# Editing a nanobody against cyanobacterial thioredoxin

The target, thioredoxin from Cyanobacteriota: MVLSVNEHTFKQAVLEADGLVLVSFGTPWCGPCRILSKYLNRIDEDATHQMKVVQVNADENFKLAHDYRLKQIPTLILFDQGEVIQRIETFESRTLIREQLQAILEQVPHSA

The starting nanobody, numbered sequentially along the chain: QVQLVESGGGLVQAGGSLRLSCAASGRTSGIWEMGWFRQAQGKEREFVATIDTEDGSTYYTNSVKGRFTISRDDATNTVYLQMNSLKPEDTAIYYCAALLEGYIVYYGRPDGSFYWGQGTQVTVSS

The two are predicted to dock like this:
Amino acid sequence: MVLSVNEHTFKQAVLEADGLVLVSFGTPWCGPCRILSKYLNRIDEDATHQMKVVQVNADENFKLAHDYRLKQIPTLILFDQGEVIQRIETFESRTLIREQLQAILEQVPHSA
Amino acid sequence: QVQLVESGGGLVQAGGSLRLSCAASGRTSGIWEMGWFRQAQGKEREFVATIDTEDGSTYYTNSVKGRFTISRDDATNTVYLQMNSLKPEDTAIYYCAALLEGYIVYYGRPDGSFYWGQGTQVTVSS
Repeated sequence: MVLSVNEHTFKQAVLEADGLVLVSFGTPWCGPCRILSKYLNRIDEDATHQMKVVQVNADENFKLAHDYRLKQIPTLILFDQGEVIQRIETFESRTLIREQLQAILEQVPHSA
Repeated sequence: QVQLVESGGGLVQAGGSLRLSCAASGRTSGIWEMGWFRQAQGKEREFVATIDTEDGSTYYTNSVKGRFTISRDDATNTVYLQMNSLKPEDTAIYYCAALLEGYIVYYGRPDGSFYWGQGTQVTVSS
């Protein structure tokens, strides 16, 4: 299950992490966010990916939503050693959700 | 274009039940999910429940879990909201909503992200 982070835990969980962290911004009422969350849970449970996955409920974390200029949901932000290296907002279809996640995973080291 | 028609609202005493329905017509093949939002007097529209049109998975806001059940009839493109153990706090206009593939969902603005029905009033008296 993907860890939920908030404005009090974000620095430690994301900014101070030693590697890749994929952050998903969304809301519970957002259908595409829930679909993305299902895929992210599978990725988080797959021990071969060297990437931490966390989620942020934007309705409960206004400061984080503002700090990262959230406009569309879901929004994925990939951090590497605390720095943003990619931001993805194109999740208008189930096909796009799968394609965007596959593209992210192609950037992630595997222990295979 | 999609048209959504709600029915089933009304006045009910606390503890009672109502069943809302929403029939979708028009270009329904592109509907990704259907659901219900509600708006109480003087408040913003809030999410209640949704159902995915492909796999039937459901999601509910916390305040209605265990009391409300969303279901779908694929043959008629109709979703239902069975509302049990109603409380005065459930009083609102209930809106059917449909999210079509290709639509962007905007943070903080759910009413701009969906097709909406006209709404049906649910009033729960104490």

All structures and binding outcomes here are computed, not measured.

## Design 1: E33S+L100P

Q: What happens with E33S in the binder's CDR1 and L100P in its CDR3?

A: Predicted binding is about the same, so the starting nanobody remains the running best. Serine gives up E33's salt bridge to target R34 and hydrogen bond to the target G31 backbone. Position 100 makes no lasting contact either way. A new salt bridge from binder E101 to target R94 may offset the loss.

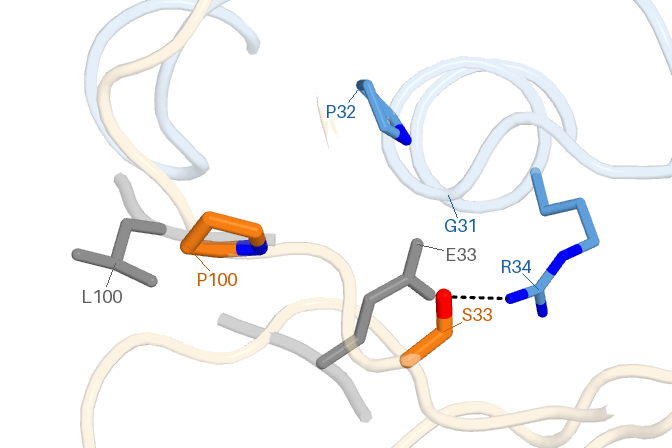
E33S+L100P near target G31, P32 and R34, with old side chains in gray, new ones in orange and target residues in blue. In every panel, a dashed line is a polar contact in that particular model; the text counts only contacts that most of the models share.

## Design 2: Y103R+G108R

Q: What do two arginines in CDR3, Y103R+G108R, do?

A: Predicted binding is stronger, and this becomes the running best. R103 only grazes target E92, as the tyrosine did, while R108 reaches target F62, where glycine had no side chain to offer. That added packing may help, though the edits are not tested separately.

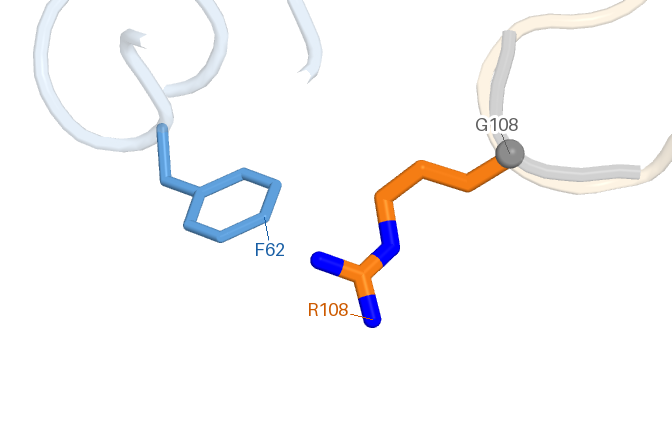
G108R beside target F62.

## Design 3: E101Q+Y107L

Q: How does CDR3 respond to E101Q+Y107L?

A: Predicted binding weakens, and both edits are dropped. Position 101 still rests against target S93. Leucine at 107 keeps the backbone hydrogen bond to target K71 and meets target I73, but loses tyrosine's hydrogen bond to the target A58 backbone and its packing against target A65, L70 and K71. The shorter, nonpolar side chain is the likelier cause.

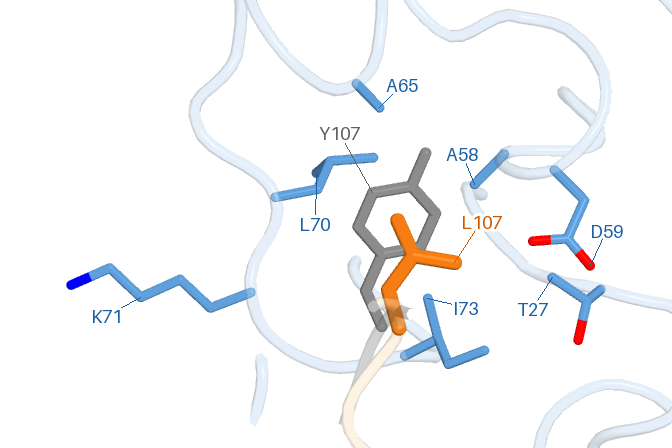
Y107L among target A58, A65, L70, K71 and I73.

## Design 4: W32I+E33S

Q: What comes of the neighboring CDR1 edits W32I+E33S?

A: The result is weaker predicted binding, so the running best stands. Binder W32 spreads its broad ring over target G31, P32, I35, E92, S93 and I97, whereas isoleucine covers only P32. Since E33S was tolerated in design 1, losing the tryptophan probably matters more.

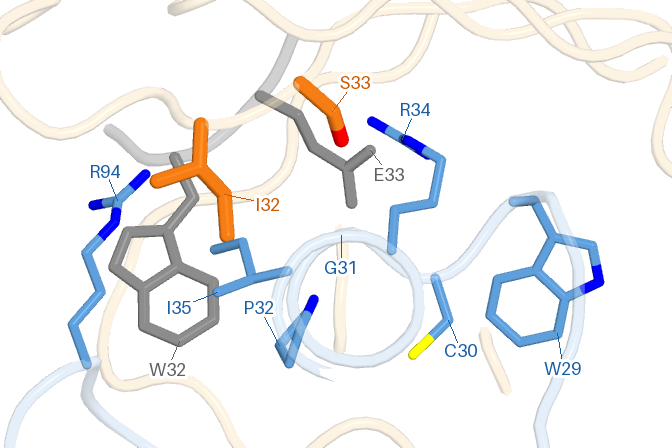
W32I+E33S facing target G31, P32, R34 and I35.

## Design 5: D52N+R103E

Q: What if D52N removes a CDR2 charge while R103E reverses one in CDR3?

A: Predicted binding is weaker, and neither edit is kept. Before and after, position 52 only brushes target R34, and position 103 target E92. Binder R108 leaves target F62, while binder E101 gains a salt bridge to target R94. These mixed changes don't clearly explain the result.

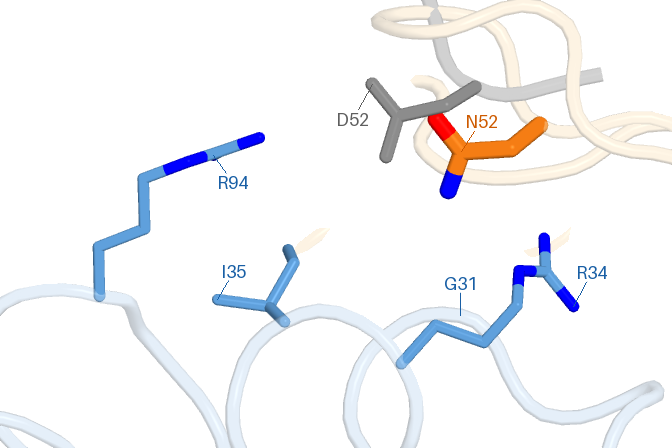
D52N near target G31, R34, I35 and R94.

## Design 6: E33G+Y107W

Q: How does E33G+Y107W, shrinking a CDR1 residue and enlarging a CDR3 ring, fare?

A: Predicted binding holds level, and the running best is unchanged. Glycine loses E33's bonds to target G31 and R34. W107 still lies against target A58, A65 and L70, adds target F62 and I73, and hydrogen-bonds to target D59 instead of A58. Another aromatic ring with a hydrogen bond donor seems able to stand in for tyrosine.

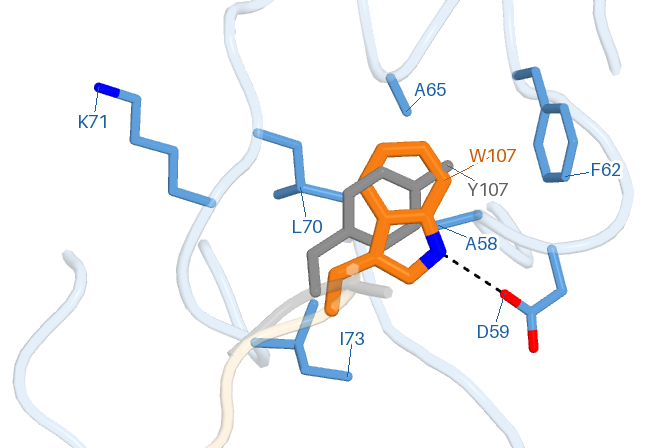
Y107W among target A58, D59, F62, A65 and L70.

## Design 7: E54D+Y106F

Q: What follows from E54D in CDR2 and Y106F in CDR3?

A: There is little change in predicted binding, and the edits are not carried forward. The shorter D54 still touches target R94 but loses the salt bridge. Without a hydroxyl, F106 only skims target Q72. Neither lost interaction appears essential in this design.

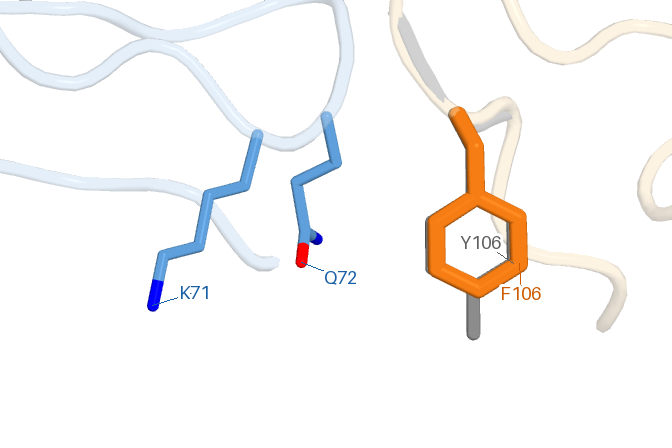
Y106F beside target K71 and Q72.

## Design 8: E101D+Y107M

Q: What is the effect of E101D+Y107M in CDR3?

A: Predicted binding is weaker, so the pair is discarded. D101 stays against target S93. Methionine preserves much of tyrosine's packing but not its hydrogen bond to target A58, and binder Y106 slips off target Q72. Hydrophobic bulk alone may be insufficient at 107.

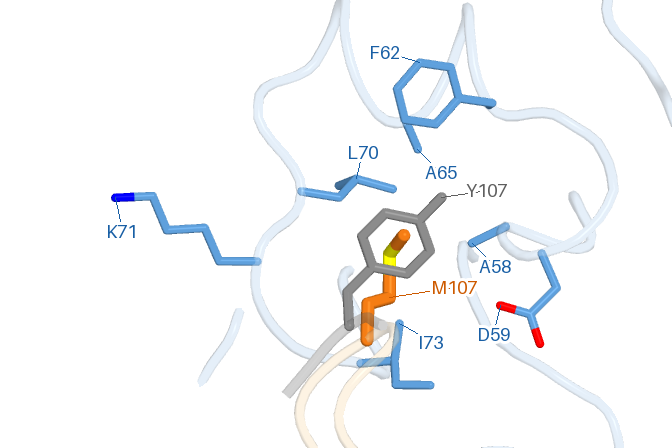
Y107M among target A58, A65, L70 and I73.

## Design 9: G102L+F114L

Q: What about two leucines in CDR3, G102L+F114L?

A: Predicted binding is much weaker, and the running best stays. G102 had shared a backbone hydrogen bond with target E92, and F114 had leaned on target W29. The new complex cannot be modelled reliably, so crowding at 102 and lost ring packing at 114 are only possibilities.

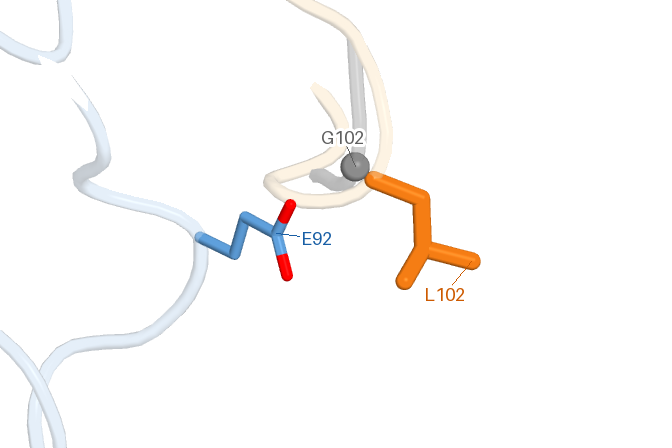
G102L near target E92.

## Design 10: D52P+Y107F

Q: Where do D52P in CDR2 and Y107F in CDR3 lead?

A: They give weaker predicted binding and are set aside. P52 settles against target R34, but F107 loses the hydrogen bonds to target A58 and K71 and retains only target L70. Binder V105 also parts from target C30. Either the missing hydroxyl or proline's rigid backbone could have shifted the fit.

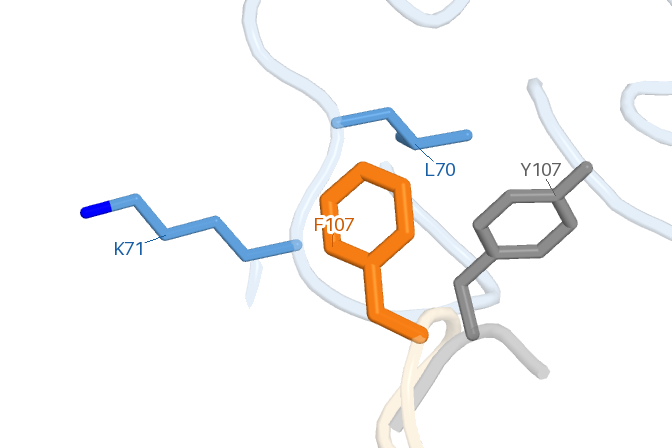
Y107F near target L70 and K71, with the old binder laid onto the new pose.

## Design 11: T50R+D52N

Q: How does a more positive CDR2, T50R+D52N, compare?

A: Predicted binding weakens sharply, and both edits are dropped. Binder T50 and D52 had each lightly touched target R34. With no dependable pose for this design, crowding or repulsion near that arginine is only an inference.

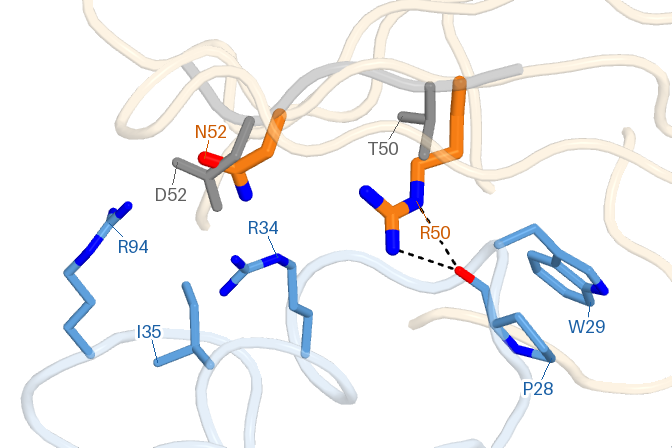
T50R+D52N near target W29, R34, I35 and R94.

## Design 12: Y106G+Y107G

Q: What happens when Y106G+Y107G turns two CDR3 tyrosines into glycines?

A: Predicted binding is far weaker, leaving the running best in place. No trustworthy pose emerges. The edits remove the rings that lay against target Q72 and the target patch of A58, A65 and L70, and adjacent glycines probably loosen the loop too.

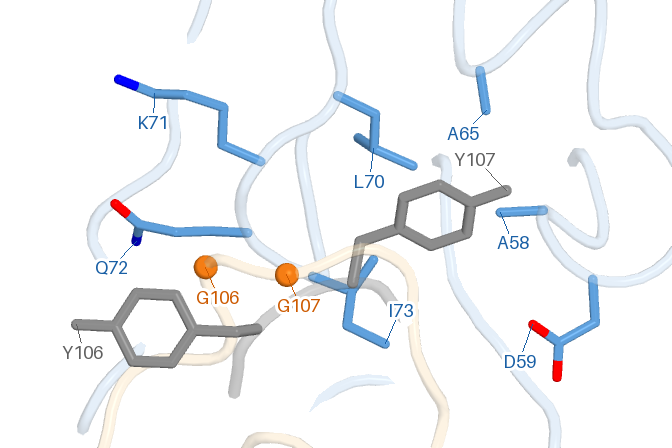
Y106G+Y107G laid onto the earlier design's pose, near target A58, A65, L70, K71 and Q72.

## Design 13: Y59L+L99I

Q: What do Y59L in CDR2 and L99I in CDR3 do together?

A: They make predicted binding much weaker and are not kept. Y59 had rested on target P28, and L99 on target P32. Isoleucine branches closer to the backbone and may fit poorly, but the binder's placement is too uncertain to show a cause.

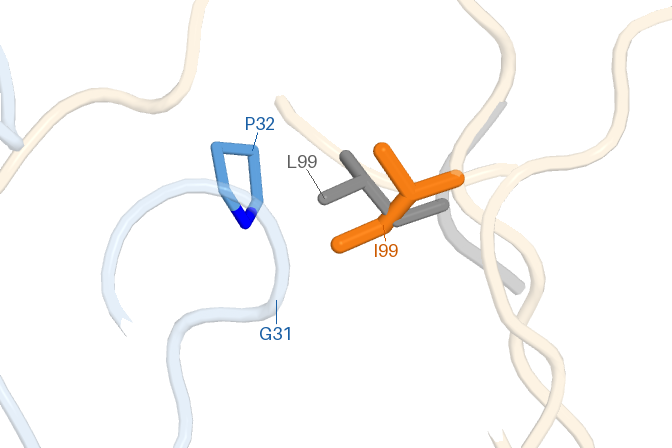
L99I near target G31 and P32.

## Design 14: Y59L+Y106R

Q: And Y59L paired with Y106R in CDR3?

A: Predicted binding is weaker than for the running best, which stands. L59 keeps contact with target P28 and adds target R34, while R106 only brushes target W29, K71 and Q72. Phenylalanine lost the same Q72 packing without apparent cost in design 7, so the cause may be positive charge near target K71, or Y59L itself.

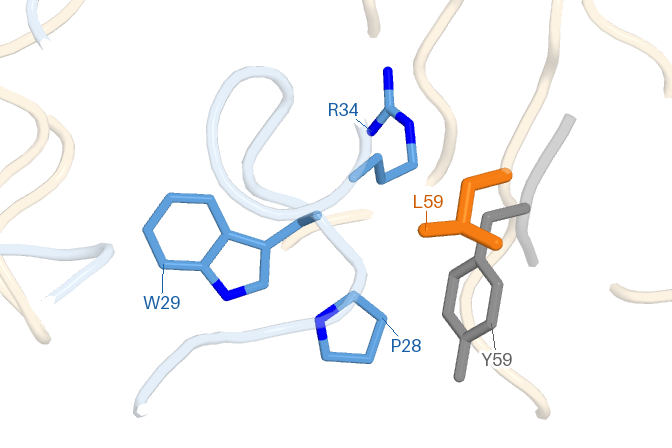
Y59L beside target P28, W29 and R34.

## Design 15: E33S+L99S

Q: What comes of serines in CDR1 and CDR3, E33S+L99S?

A: Predicted binding strengthens, making this the running best. The edited residues themselves lose contacts: position 33 its bonds to target G31 and R34, and position 99 its packing against target P32. Elsewhere, binder T50 meets target W29, binder D52 forms a salt bridge with target K38, and the binder S57 backbone hydrogen-bonds to target R34. Smaller side chains may let CDR2 settle closer.

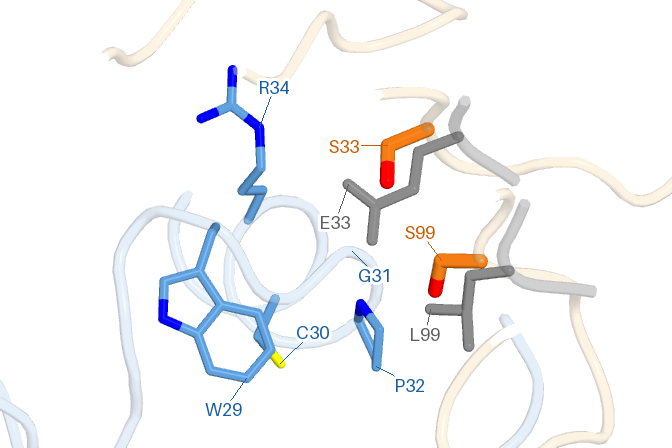
E33S+L99S facing target W29, G31, P32 and R34.

## Design 16: S99E+F114Y

Q: How does S99E+F114Y, adding an acid and a ring hydroxyl to CDR3, fare?

A: Predicted binding is stronger, and both edits join the running best. E99 hydrogen-bonds to the target G31 backbone and forms a salt bridge with target R34, the job binder E33 once did. A carboxylate plausibly suits this spot, where a helix begins and exposes backbone NH groups. Y114 keeps its ring against target W29 and adds a hydrogen bond to that residue's backbone. Binder S33 now also bonds to target R34.

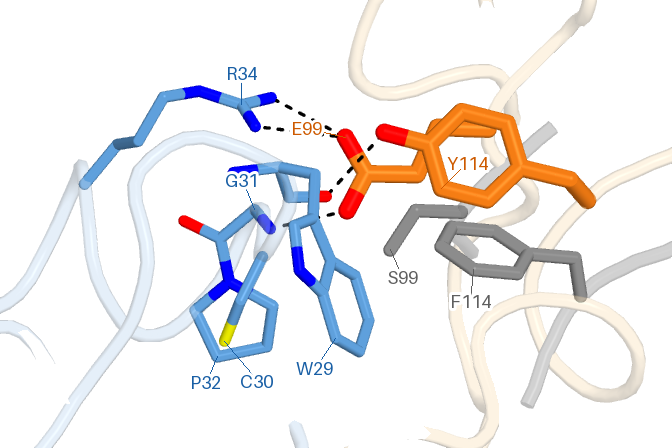
S99E+F114Y beside target W29, G31 and R34.

## Design 17: S33N+R108Y

Q: What is the effect of S33N in CDR1 with R108Y in CDR3?

A: Much weaker predicted binding rules this pair out. N33 loses serine's hydrogen bond to target R34, and binder D52 and E99 lose their salt bridges to it. Y108 gains contact with target K71. The larger asparagine may disturb the network around R34, though its effect is not isolated.

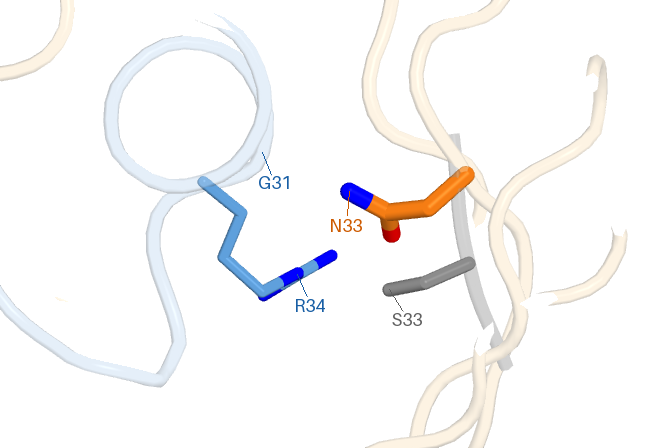
S33N near target G31 and R34.

## Design 18: E99Q+Y106F

Q: What if E99Q+Y106F removes a charge and a hydroxyl from CDR3?

A: Predicted binding is far weaker, so the running best holds. Q99 keeps the hydrogen bond to target G31 but cannot form the salt bridge to target R34, which also loses its bond with binder S33. F106 loosens from target K71 and Q72. Because Y106F was tolerated in design 7, the lost charge is the main suspect.

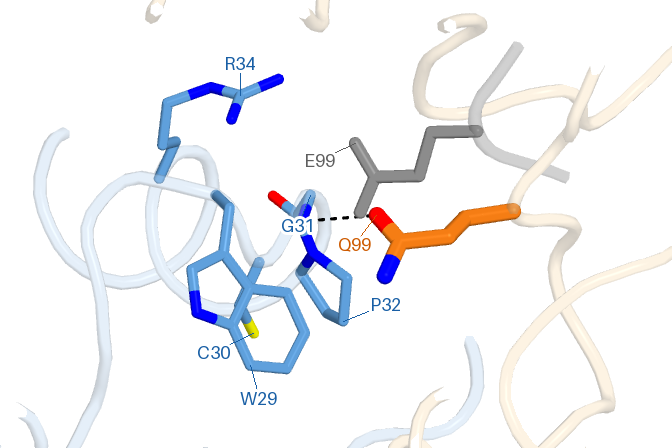
E99Q facing target G31, P32 and R34.

## Design 19: E99F+Y107F

Q: What do two phenylalanines in CDR3, E99F+Y107F, do?

A: Predicted binding weakens greatly, and neither is kept. F99 rests on target P32 in place of glutamate's bonds to target G31 and R34. F107 remains well packed but loses the hydrogen bond to target A58. Nonpolar contact apparently cannot replace these polar links.

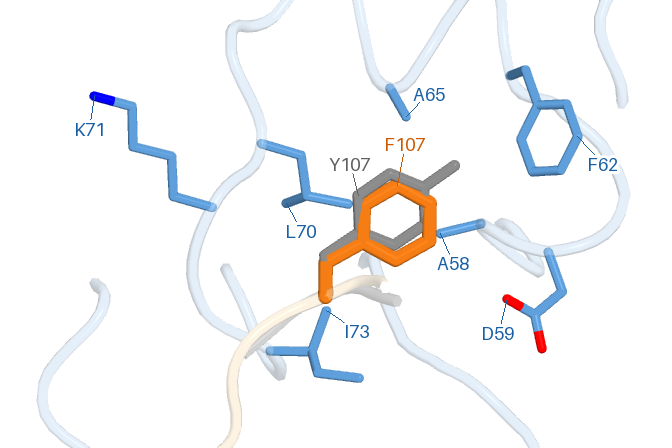
Y107F among target A58, F62, A65, L70 and K71.

## The final design: E33S+L99E+Y103R+G108R+F114Y

Design 16 is the overall best, with far stronger predicted binding than the starting nanobody. It accumulates the edits of designs 2, 15 and 16.

Its sequence: QVQLVESGGGLVQAGGSLRLSCAASGRTSGIWSMGWFRQAQGKEREFVATIDTEDGSTYYTNSVKGRFTISRDDATNTVYLQMNSLKPEDTAIYYCAAELEGRIVYYRRPDGSYYWGQGTQVTVSS

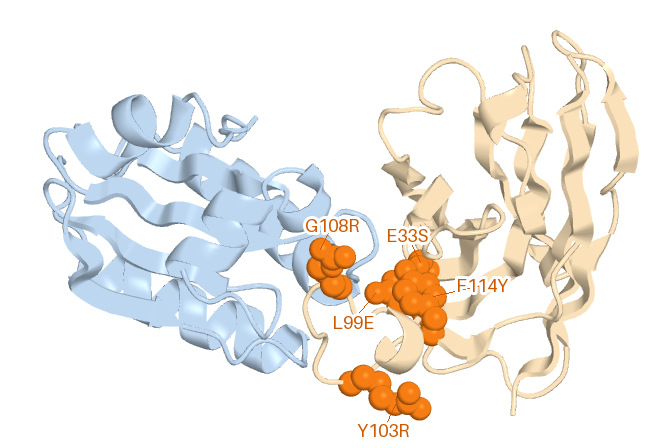
The whole final complex, with the target pale blue, the binder pale orange and side chains that differ from the start as orange spheres.

## What this target wants from a binder

The predictions favor negative charge facing target R34, K38 and R94, supplied by binder D52, E54, D55 and E99. The preferred arrangement has glutamate at 99, reaching both target R34 and the G31 backbone, with a small serine at 33.

They also favor aromatic anchors. Binder W32 covers target P32 and I35, while binder F37, F47 and Y114 gather around target W29. Position 107 appears to need a ring that can donate a hydrogen bond, tyrosine or tryptophan, against target A58, A65 and L70. Binder V105 adds compact hydrophobic packing, and the backbones of V105 and Y107 pair with target I73 and K71.

The predictions disfavor neutralizing binder E99 or D52, shrinking W32, or putting a nonpolar residue or glycine at 107. Designs containing T50R, Y59L, S33N+R108Y or G102L+F114L also have weaker predicted binding. Since every design changes two residues, each single-position preference remains an inference.